Biochemist: The target is a bacterial protein of the diversity-generating retroelement bAvd family: MHQFKELKVWNNTRLLVKEIYIHTESFPKEEVFGLTNQIRRSAISISSNIAEGCGRESSIEFARFLDLANGSAFELESQLILANDLNFLSDTDF

The starting nanobody, numbered sequentially along its chain, is: QVQLVESGGGLVQPGRSLRLSCAASGYIFSFAIYAWYRQAPGKQRELVASIIGNSLKRYADSVKGRFTISRDNGKNTVYLQMNSLKPEDTAVYYCNVRNSDYWGQGTQVTVSS

Structure prediction before any mutation:
Amino acid sequence: MHQFKELKVWNNTRLLVKEIYIHTESFPKEEVFGLTNQIRRSAISISSNIAEGCGRESSIEFARFLDLANGSAFELESQLILANDLNFLSDTDF
Amino acid sequence: QVQLVESGGGLVQPGRSLRLSCAASGYIFSFAIYAWYRQAPGKQRELVASIIGNSLKRYADSVKGRFTISRDNGKNTVYLQMNSLKPEDTAVYYCNVRNSDYWGQGTQVTVSS
């Protein structure tokens, strides 16, 4: 059994990615290669960095990938604020 | 170790409001999904509302427009504002970090005249 599949934090990112795709489904189709893509990429990067960190031999390298995941989380938060500013998200969504 | 403590339940008349709180202690991932569930006697636990981080929210159709989920940035506390309460809202309300085994003990909400 692979280590990252047992991590609660990694499993939480699976649900995060799913929810992000659901919440961005209603975005204007013009944004498929714009803000929608950026938001979805940031969410996926959180998950990918955690999984990659688990493949490293040392705890120092693991921590570095967790730092990258945290950076992607700030990126995602910023992008969601922008989506709200552009009225891509409803009042009940944000 | 994560702990969740719900509060704010009570007995109220129909049409009134309650605000539930969920205080979380311990480390929780910044984009974790907090959820409120409810379980009425003899029924399955159902999702009421969820919030991703401080951002995206979802609601069950039965509470949309009446209930609001929110989170306090500085207190690691999630709220459920329940307006225009109906007898059908009577249940034990639970706070949970989704996709985890961290549950609170629940708080009873009873709506009756």

Structural biologist: All structures and binding outcomes here are computer predictions, not measurements.

Biochemist: The first step is I33L, in the nanobody's CDR1. What does it do?

Structural biologist: Ile33 rests against the target's Leu15, on a helix. The mutation is expected to hurt, so the starting design remains our template. The variant cannot be placed reliably. As leucine is similarly hydrophobic, isoleucine's branching near the backbone may be what suits this spot.

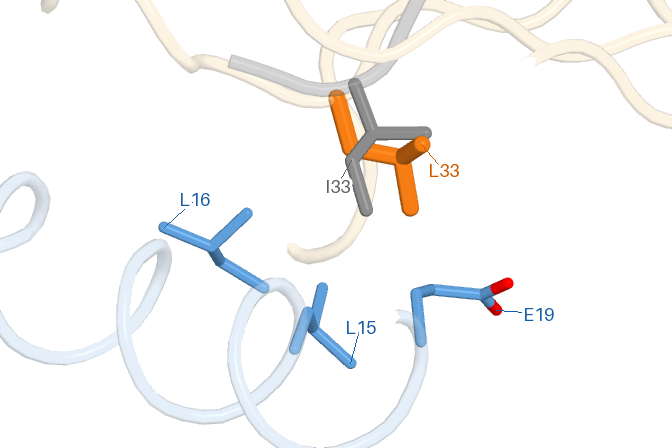
I33L beside target Leu15, Leu16 and Glu19, with the old side chain gray, the new one orange and target residues blue. Only one of the repeated predictions is pictured each time, with dashes for its possible hydrogen bonds; only those that persist from model to model count as bonds in the text.

Biochemist: What about F29L, in the same loop?

Structural biologist: Phe29 lies against the target's Val9, Thr13 and Ile46. The score hardly moves, and we keep phenylalanine. Leucine reaches only Val9, but the nanobody's Phe31 picks up Ile46, perhaps compensating.

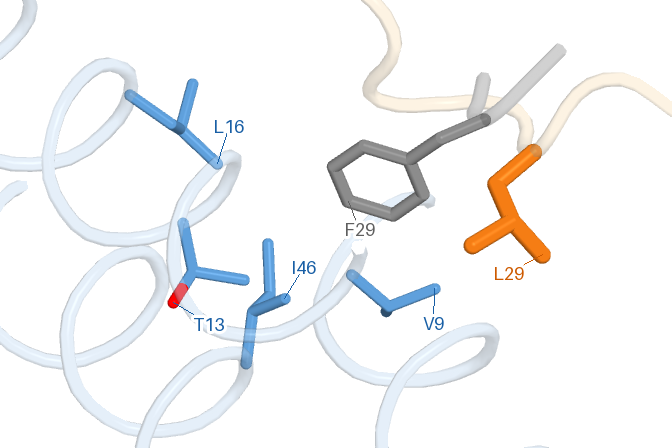
F29L with target Val9, Thr13, Leu16 and Ile46.

Biochemist: How does R58D fare in CDR2?

Structural biologist: Arg58 forms a salt bridge with target Glu19 and leans on His23. The variant is predicted to bind more weakly and is dropped. Its placement is uncertain, but a carboxylate near Glu19 would plausibly turn attraction into repulsion.

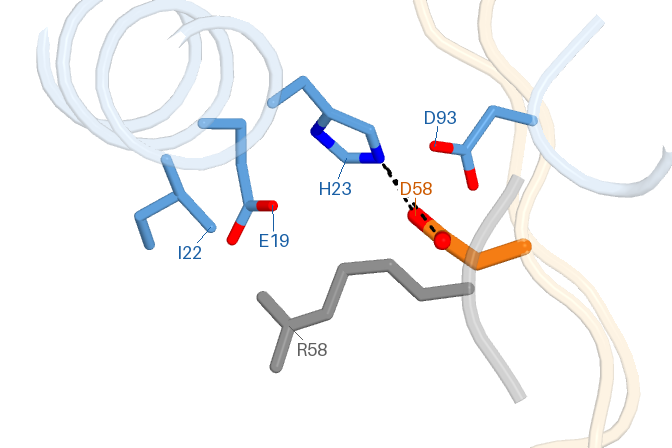
R58D with target Glu19, Ile22, His23 and Asp93.

Biochemist: And K57R, next door?

Structural biologist: Lys57 touches target Phe94 and makes a backbone-to-backbone hydrogen bond with Asp93. Predicted binding is about the same, so lysine stays. Arginine preserves that bond and adds one to the backbone of Phe94. The main chain probably matters more here than the choice of basic side chain.

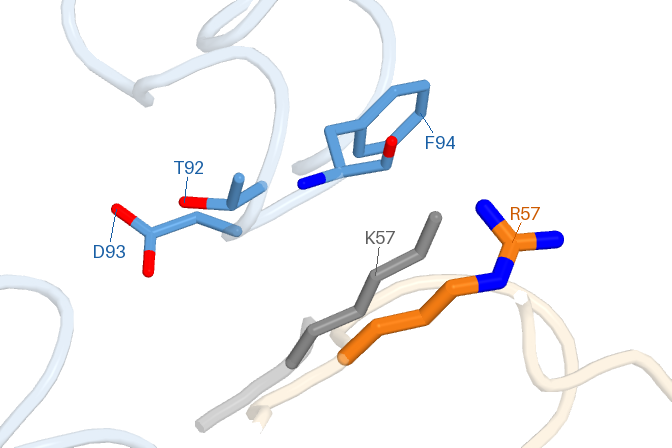
K57R with target Thr92, Asp93 and Phe94.

Biochemist: What happens with Y59Q?

Structural biologist: Tyr59, also in CDR2, sits against Thr92 in a target loop. The variant ties with the template and isn't adopted. Glutamine meets the same threonine, suggesting the contact needs no aromatic ring.

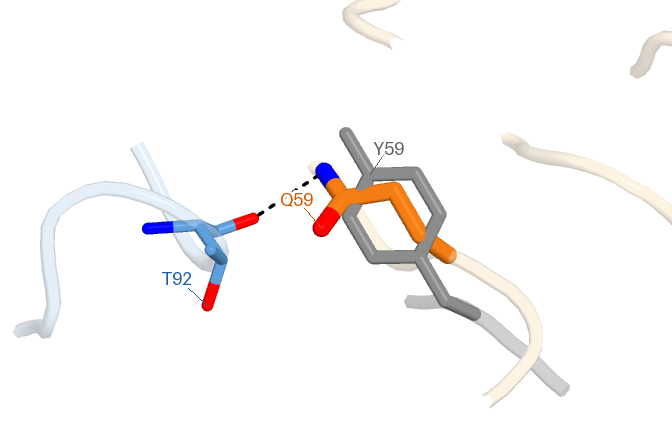
Y59Q beside target Thr92.

Biochemist: In CDR3, what does R98S do?

Structural biologist: Arg98 lies along target Leu15 and forms a salt bridge with Glu19. The mutation is expected to make little difference, and the template stands. Serine hydrogen-bonds to target Asn12 instead, while the nanobody's Asn99 loses its bond to Asn11 and its Asp101 loses a salt bridge to Lys8. The contacts don't readily explain why those losses cost so little.

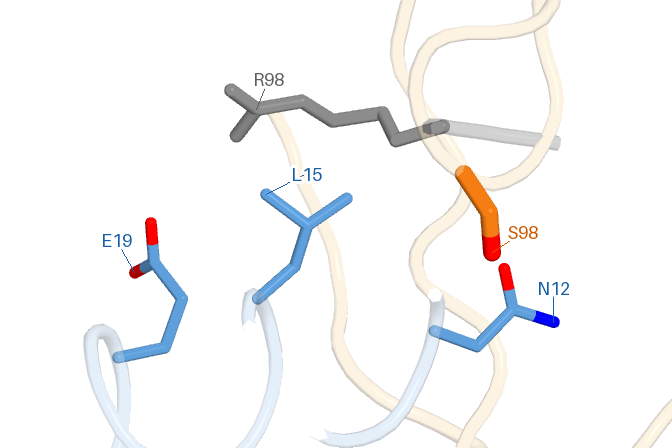
R98S with target Asn12, Leu15 and Glu19.

Biochemist: What about the pair K57R+N99G?

Structural biologist: Lys57 has its contacts with target Asp93 and Phe94, and Asn99 in CDR3 hydrogen-bonds to the backbone of target Asn11. The pair comes out level by the score, so neither is kept. Arg57 behaves as before, and Gly99 only grazes target Asn12 and Leu15. Since K57R alone is neutral, the asparagine's bond looks dispensable.

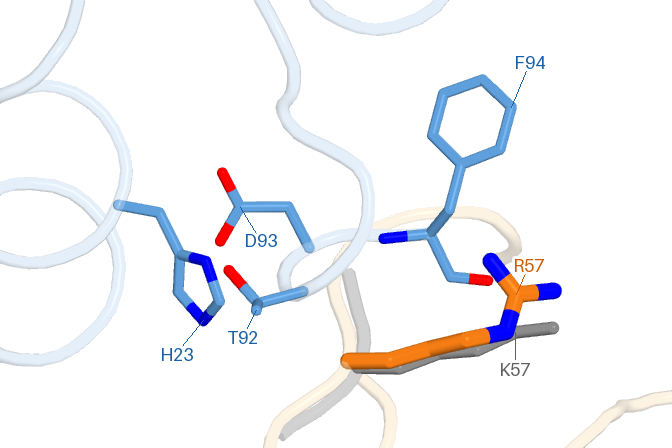
The K57R mutation with target His23, Thr92, Asp93 and Phe94.

Biochemist: Back in CDR1, how does F31S do?

Structural biologist: Phe31 nestles among the target's Leu16, Ala73, Leu76 and Glu77. Serine is inferior by the score, and we keep the ring. No dependable binding arrangement emerges. A small polar side chain presumably leaves this largely hydrophobic patch between helices uncovered.

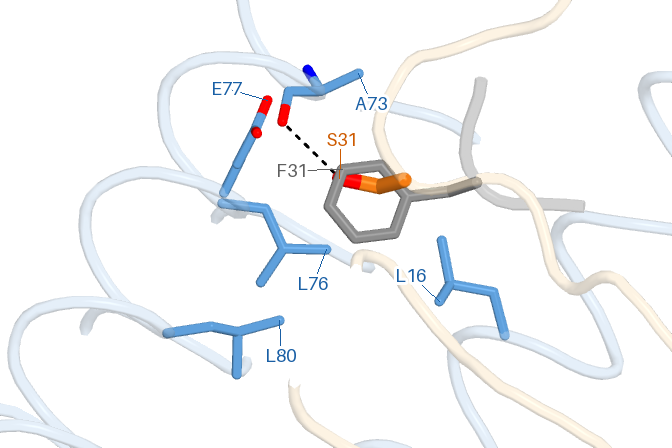
F31S with target Leu16, Ala73, Leu76, Glu77 and Leu80.

Biochemist: And L56D?

Structural biologist: Leu56 in CDR2 fits against target His23, Leu80 and Leu89. This variant is predicted to bind far more weakly and is discarded. The model cannot settle on a position for it. Pressing a charge against those leucines would likely cost aspartate its water without offering a good partner.

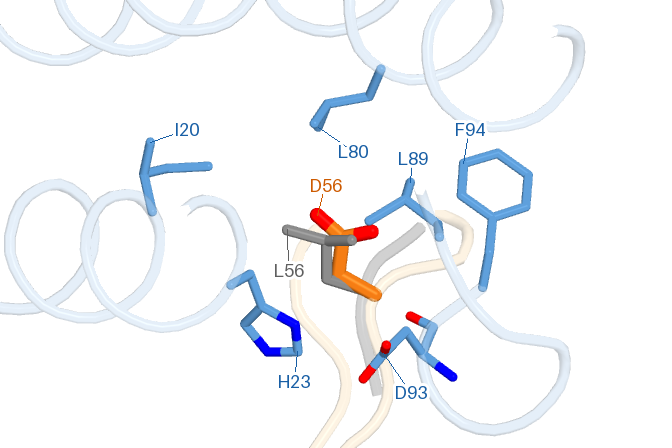
L56D, overlaid on the template's pose, with target Ile20, His23, Leu80 and Leu89.

Biochemist: What does I33D do?

Structural biologist: It replaces the isoleucine that rests on target Leu15. It is expected to hurt badly, so Ile33 stays. There is again no trustworthy pose. Aspartate would remove hydrophobic contact and bring negative charge near target Glu19. Together with I33L, this suggests that both shape and nonpolar character matter.

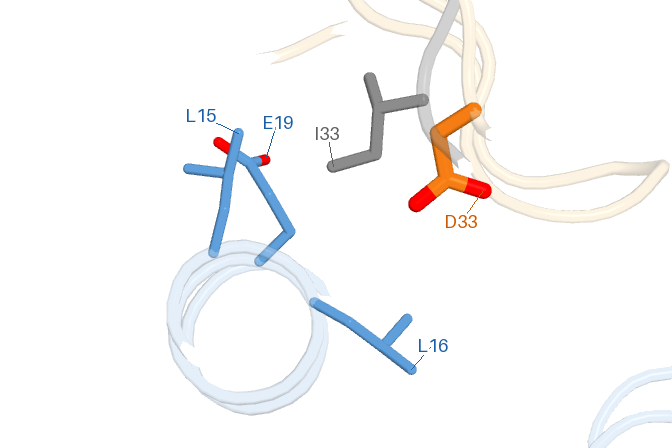
I33D, overlaid on the template's pose, with target Leu15, Leu16 and Glu19.

Biochemist: What about G53L in CDR2?

Structural biologist: Gly53 has no consistent contact with the target. With leucine, the nanobody is predicted to bind more tightly, and this becomes the template. Leu53 settles against target Leu76 and Glu77, probably covering helical surface that glycine leaves bare. CDR1 adjusts too: Phe31 gains target Val9 and Thr13, while Phe29 trades Thr13 for Leu66.

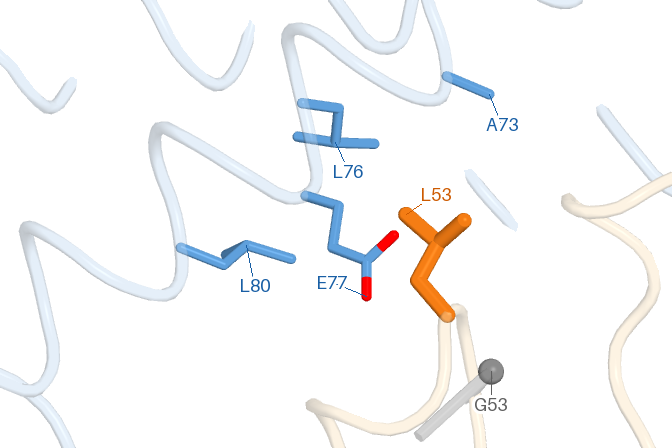
G53L with target Ala73, Leu76, Glu77 and Leu80.

Biochemist: From there, how does I52Y+L53F fare?

Structural biologist: In this template, Ile52 contacts target Leu16 and Glu19, and Leu53 contacts Leu76 and Glu77. The pair is far inferior by the score, so both are left behind. The complex cannot be modelled with confidence. Adjacent rings may crowd the interface, but this step cannot assign blame to either.

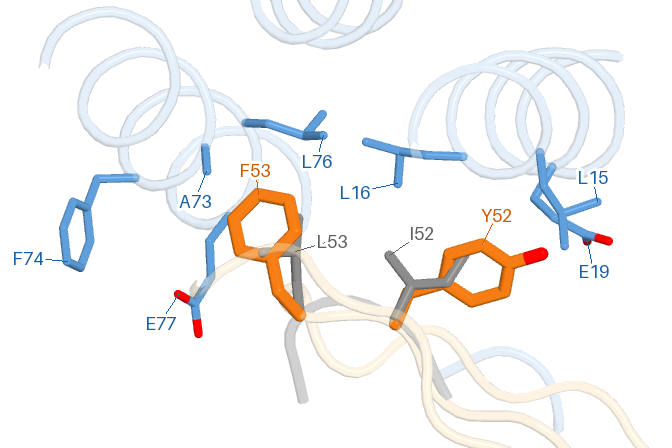
I52Y+L53F, overlaid on the template's pose, with target Leu15, Leu16, Glu19, Ala73, Leu76 and Glu77.

Biochemist: And A32H+L53Y?

Structural biologist: Ala32 in CDR1 just brushes target Asn12, while Leu53 lies on Leu76 and Glu77. Together the mutations are expected to help, and both enter the template. His32 rests against Asn12 and hydrogen-bonds to it. Tyr53 keeps leucine's contacts, reaches target Leu80 and hydrogen-bonds to the backbone of Ala73. Either or both could supply the gain. A ring evidently can fit at 53, which casts some suspicion on Tyr52 in the previous step.

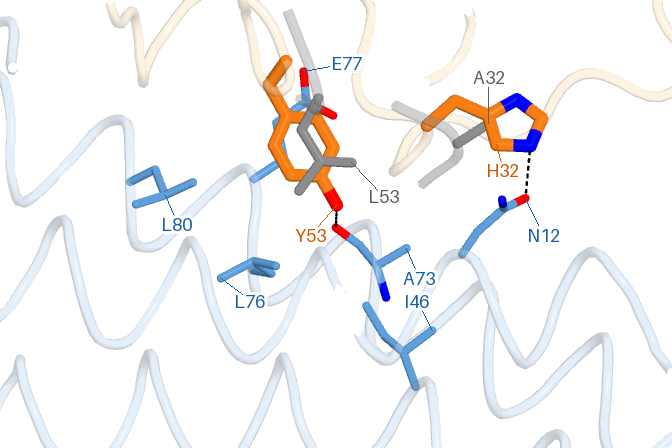
A32H+L53Y with target Asn12, Ile46, Ala73, Leu76, Glu77 and Leu80.

Biochemist: What happens with R58S?

Structural biologist: Arg58 now touches target Glu19, His23, Thr92 and Phe94, with a salt bridge to Glu19 and hydrogen bonds to Thr92 and the backbone of Asp93. Serine is superior by the score and is carried forward. It hydrogen-bonds to His23 and Thr92 and stays against Phe94. A compact, neutral side chain may fit better between the target's helix and loop. The salt bridge is dispensable here, so aspartate's earlier trouble more likely reflects its negative charge, although the template has changed since.

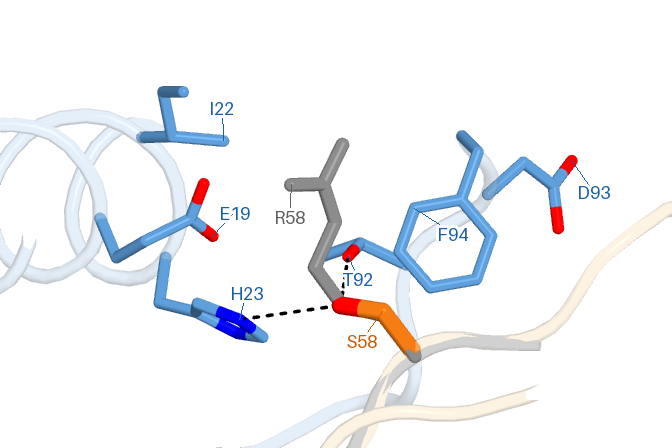
R58S with target Glu19, His23, Thr92, Asp93 and Phe94.

Biochemist: How does N99G do on its own?

Structural biologist: Asn99 bonds to the backbone of target Asn11, bonds through its own backbone to Asn12, and touches Leu15. Predicted binding is essentially unchanged, and we keep asparagine. Glycine merely skims Asn12 and Leu15, and the nanobody's Tyr102 loses target Lys8. As before, this part of CDR3 seems to contribute little.

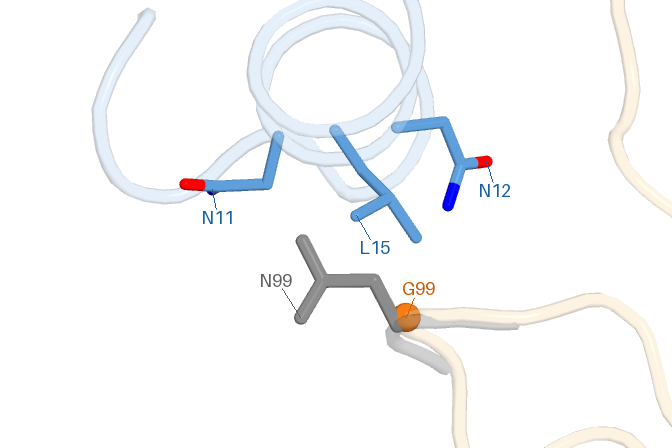
N99G with target Asn11, Asn12 and Leu15.

Biochemist: And L56I?

Structural biologist: Leu56 still sits against target His23, Leu80 and Leu89. The variant is neither superior nor inferior by the score, so leucine remains. Isoleucine reaches the same residues, though some contacts elsewhere lapse, including the bond from nanobody Ser58 to His23. Set beside L56D, this suggests the site needs hydrophobic bulk but is lenient about branching.

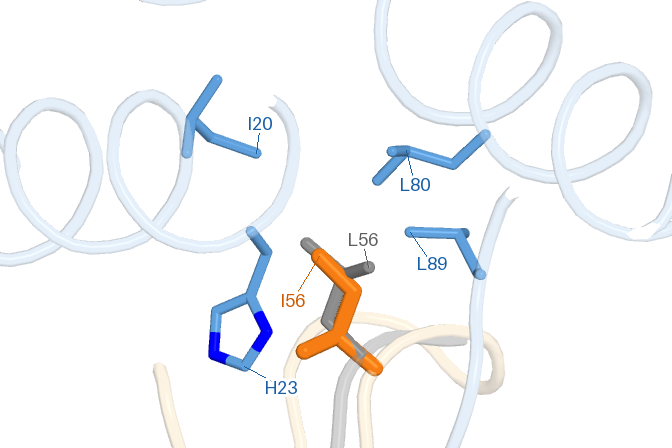
L56I with target Ile20, His23, Leu80 and Leu89.

Biochemist: What does Y27S do?

Structural biologist: Tyr27 in CDR1 makes only glancing contact with target Leu66. No real change in binding is predicted, and the template stands. Serine has no lasting target contact, so this position probably lies at the fringe of the interface.

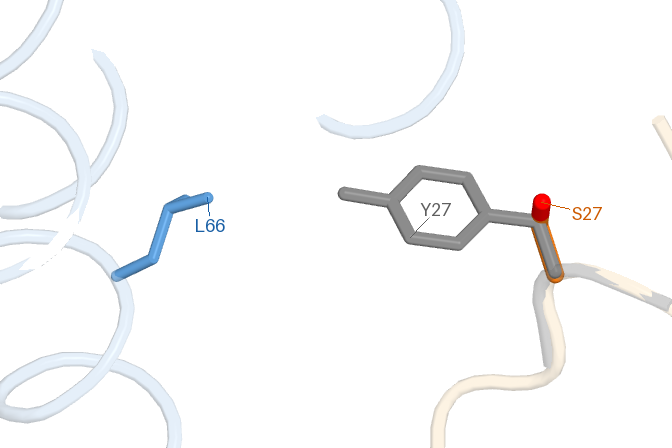
Y27S beside target Leu66.

Biochemist: Which design comes out best overall?

Structural biologist: The one carrying A32H+G53Y+R58S relative to the start. It is far superior by the score, and its interface is predicted with confidence. Its sequence is: QVQLVESGGGLVQPGRSLRLSCAASGYIFSFHIYAWYRQAPGKQRELVASIIYNSLKSYADSVKGRFTISRDNGKNTVYLQMNSLKPEDTAVYYCNVRNSDYWGQGTQVTVSS

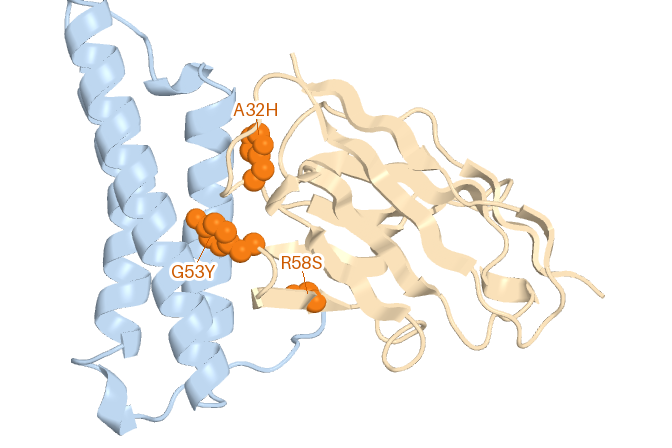
The final complex, with the target pale blue, the nanobody pale orange and side chains that differ from the start as orange spheres.

Biochemist: So what does this target want from a binder?

Structural biologist: The predictions favor hydrophobic coverage of its helices by CDR1 and CDR2. Nanobody position 31 suits a large nonpolar side chain, with phenylalanine finally contacting target Val9, Thr13, Leu16 and Ile46. Position 33 prefers isoleucine against Leu15, Leu16 and Glu19, while 56 takes leucine or isoleucine against His23, Leu80 and Leu89. Position 53 benefits from bulk over target Leu76 and Glu77, from leucine or from tyrosine, the latter favored together with a His32 that bonds to Asn12.

Beside the target's loop, they favor a small, neutral hydrogen-bonding residue at 58, flanked by backbone bonds from 57 and 59. Positions 27, 29, 57, 59, 98 and 99 tolerate the substitutions tried, without gaining from them. The predictions argue against aspartate at 33, 56 or 58, leucine at 33, serine at 31, and tyrosine at 52 combined with phenylalanine at 53.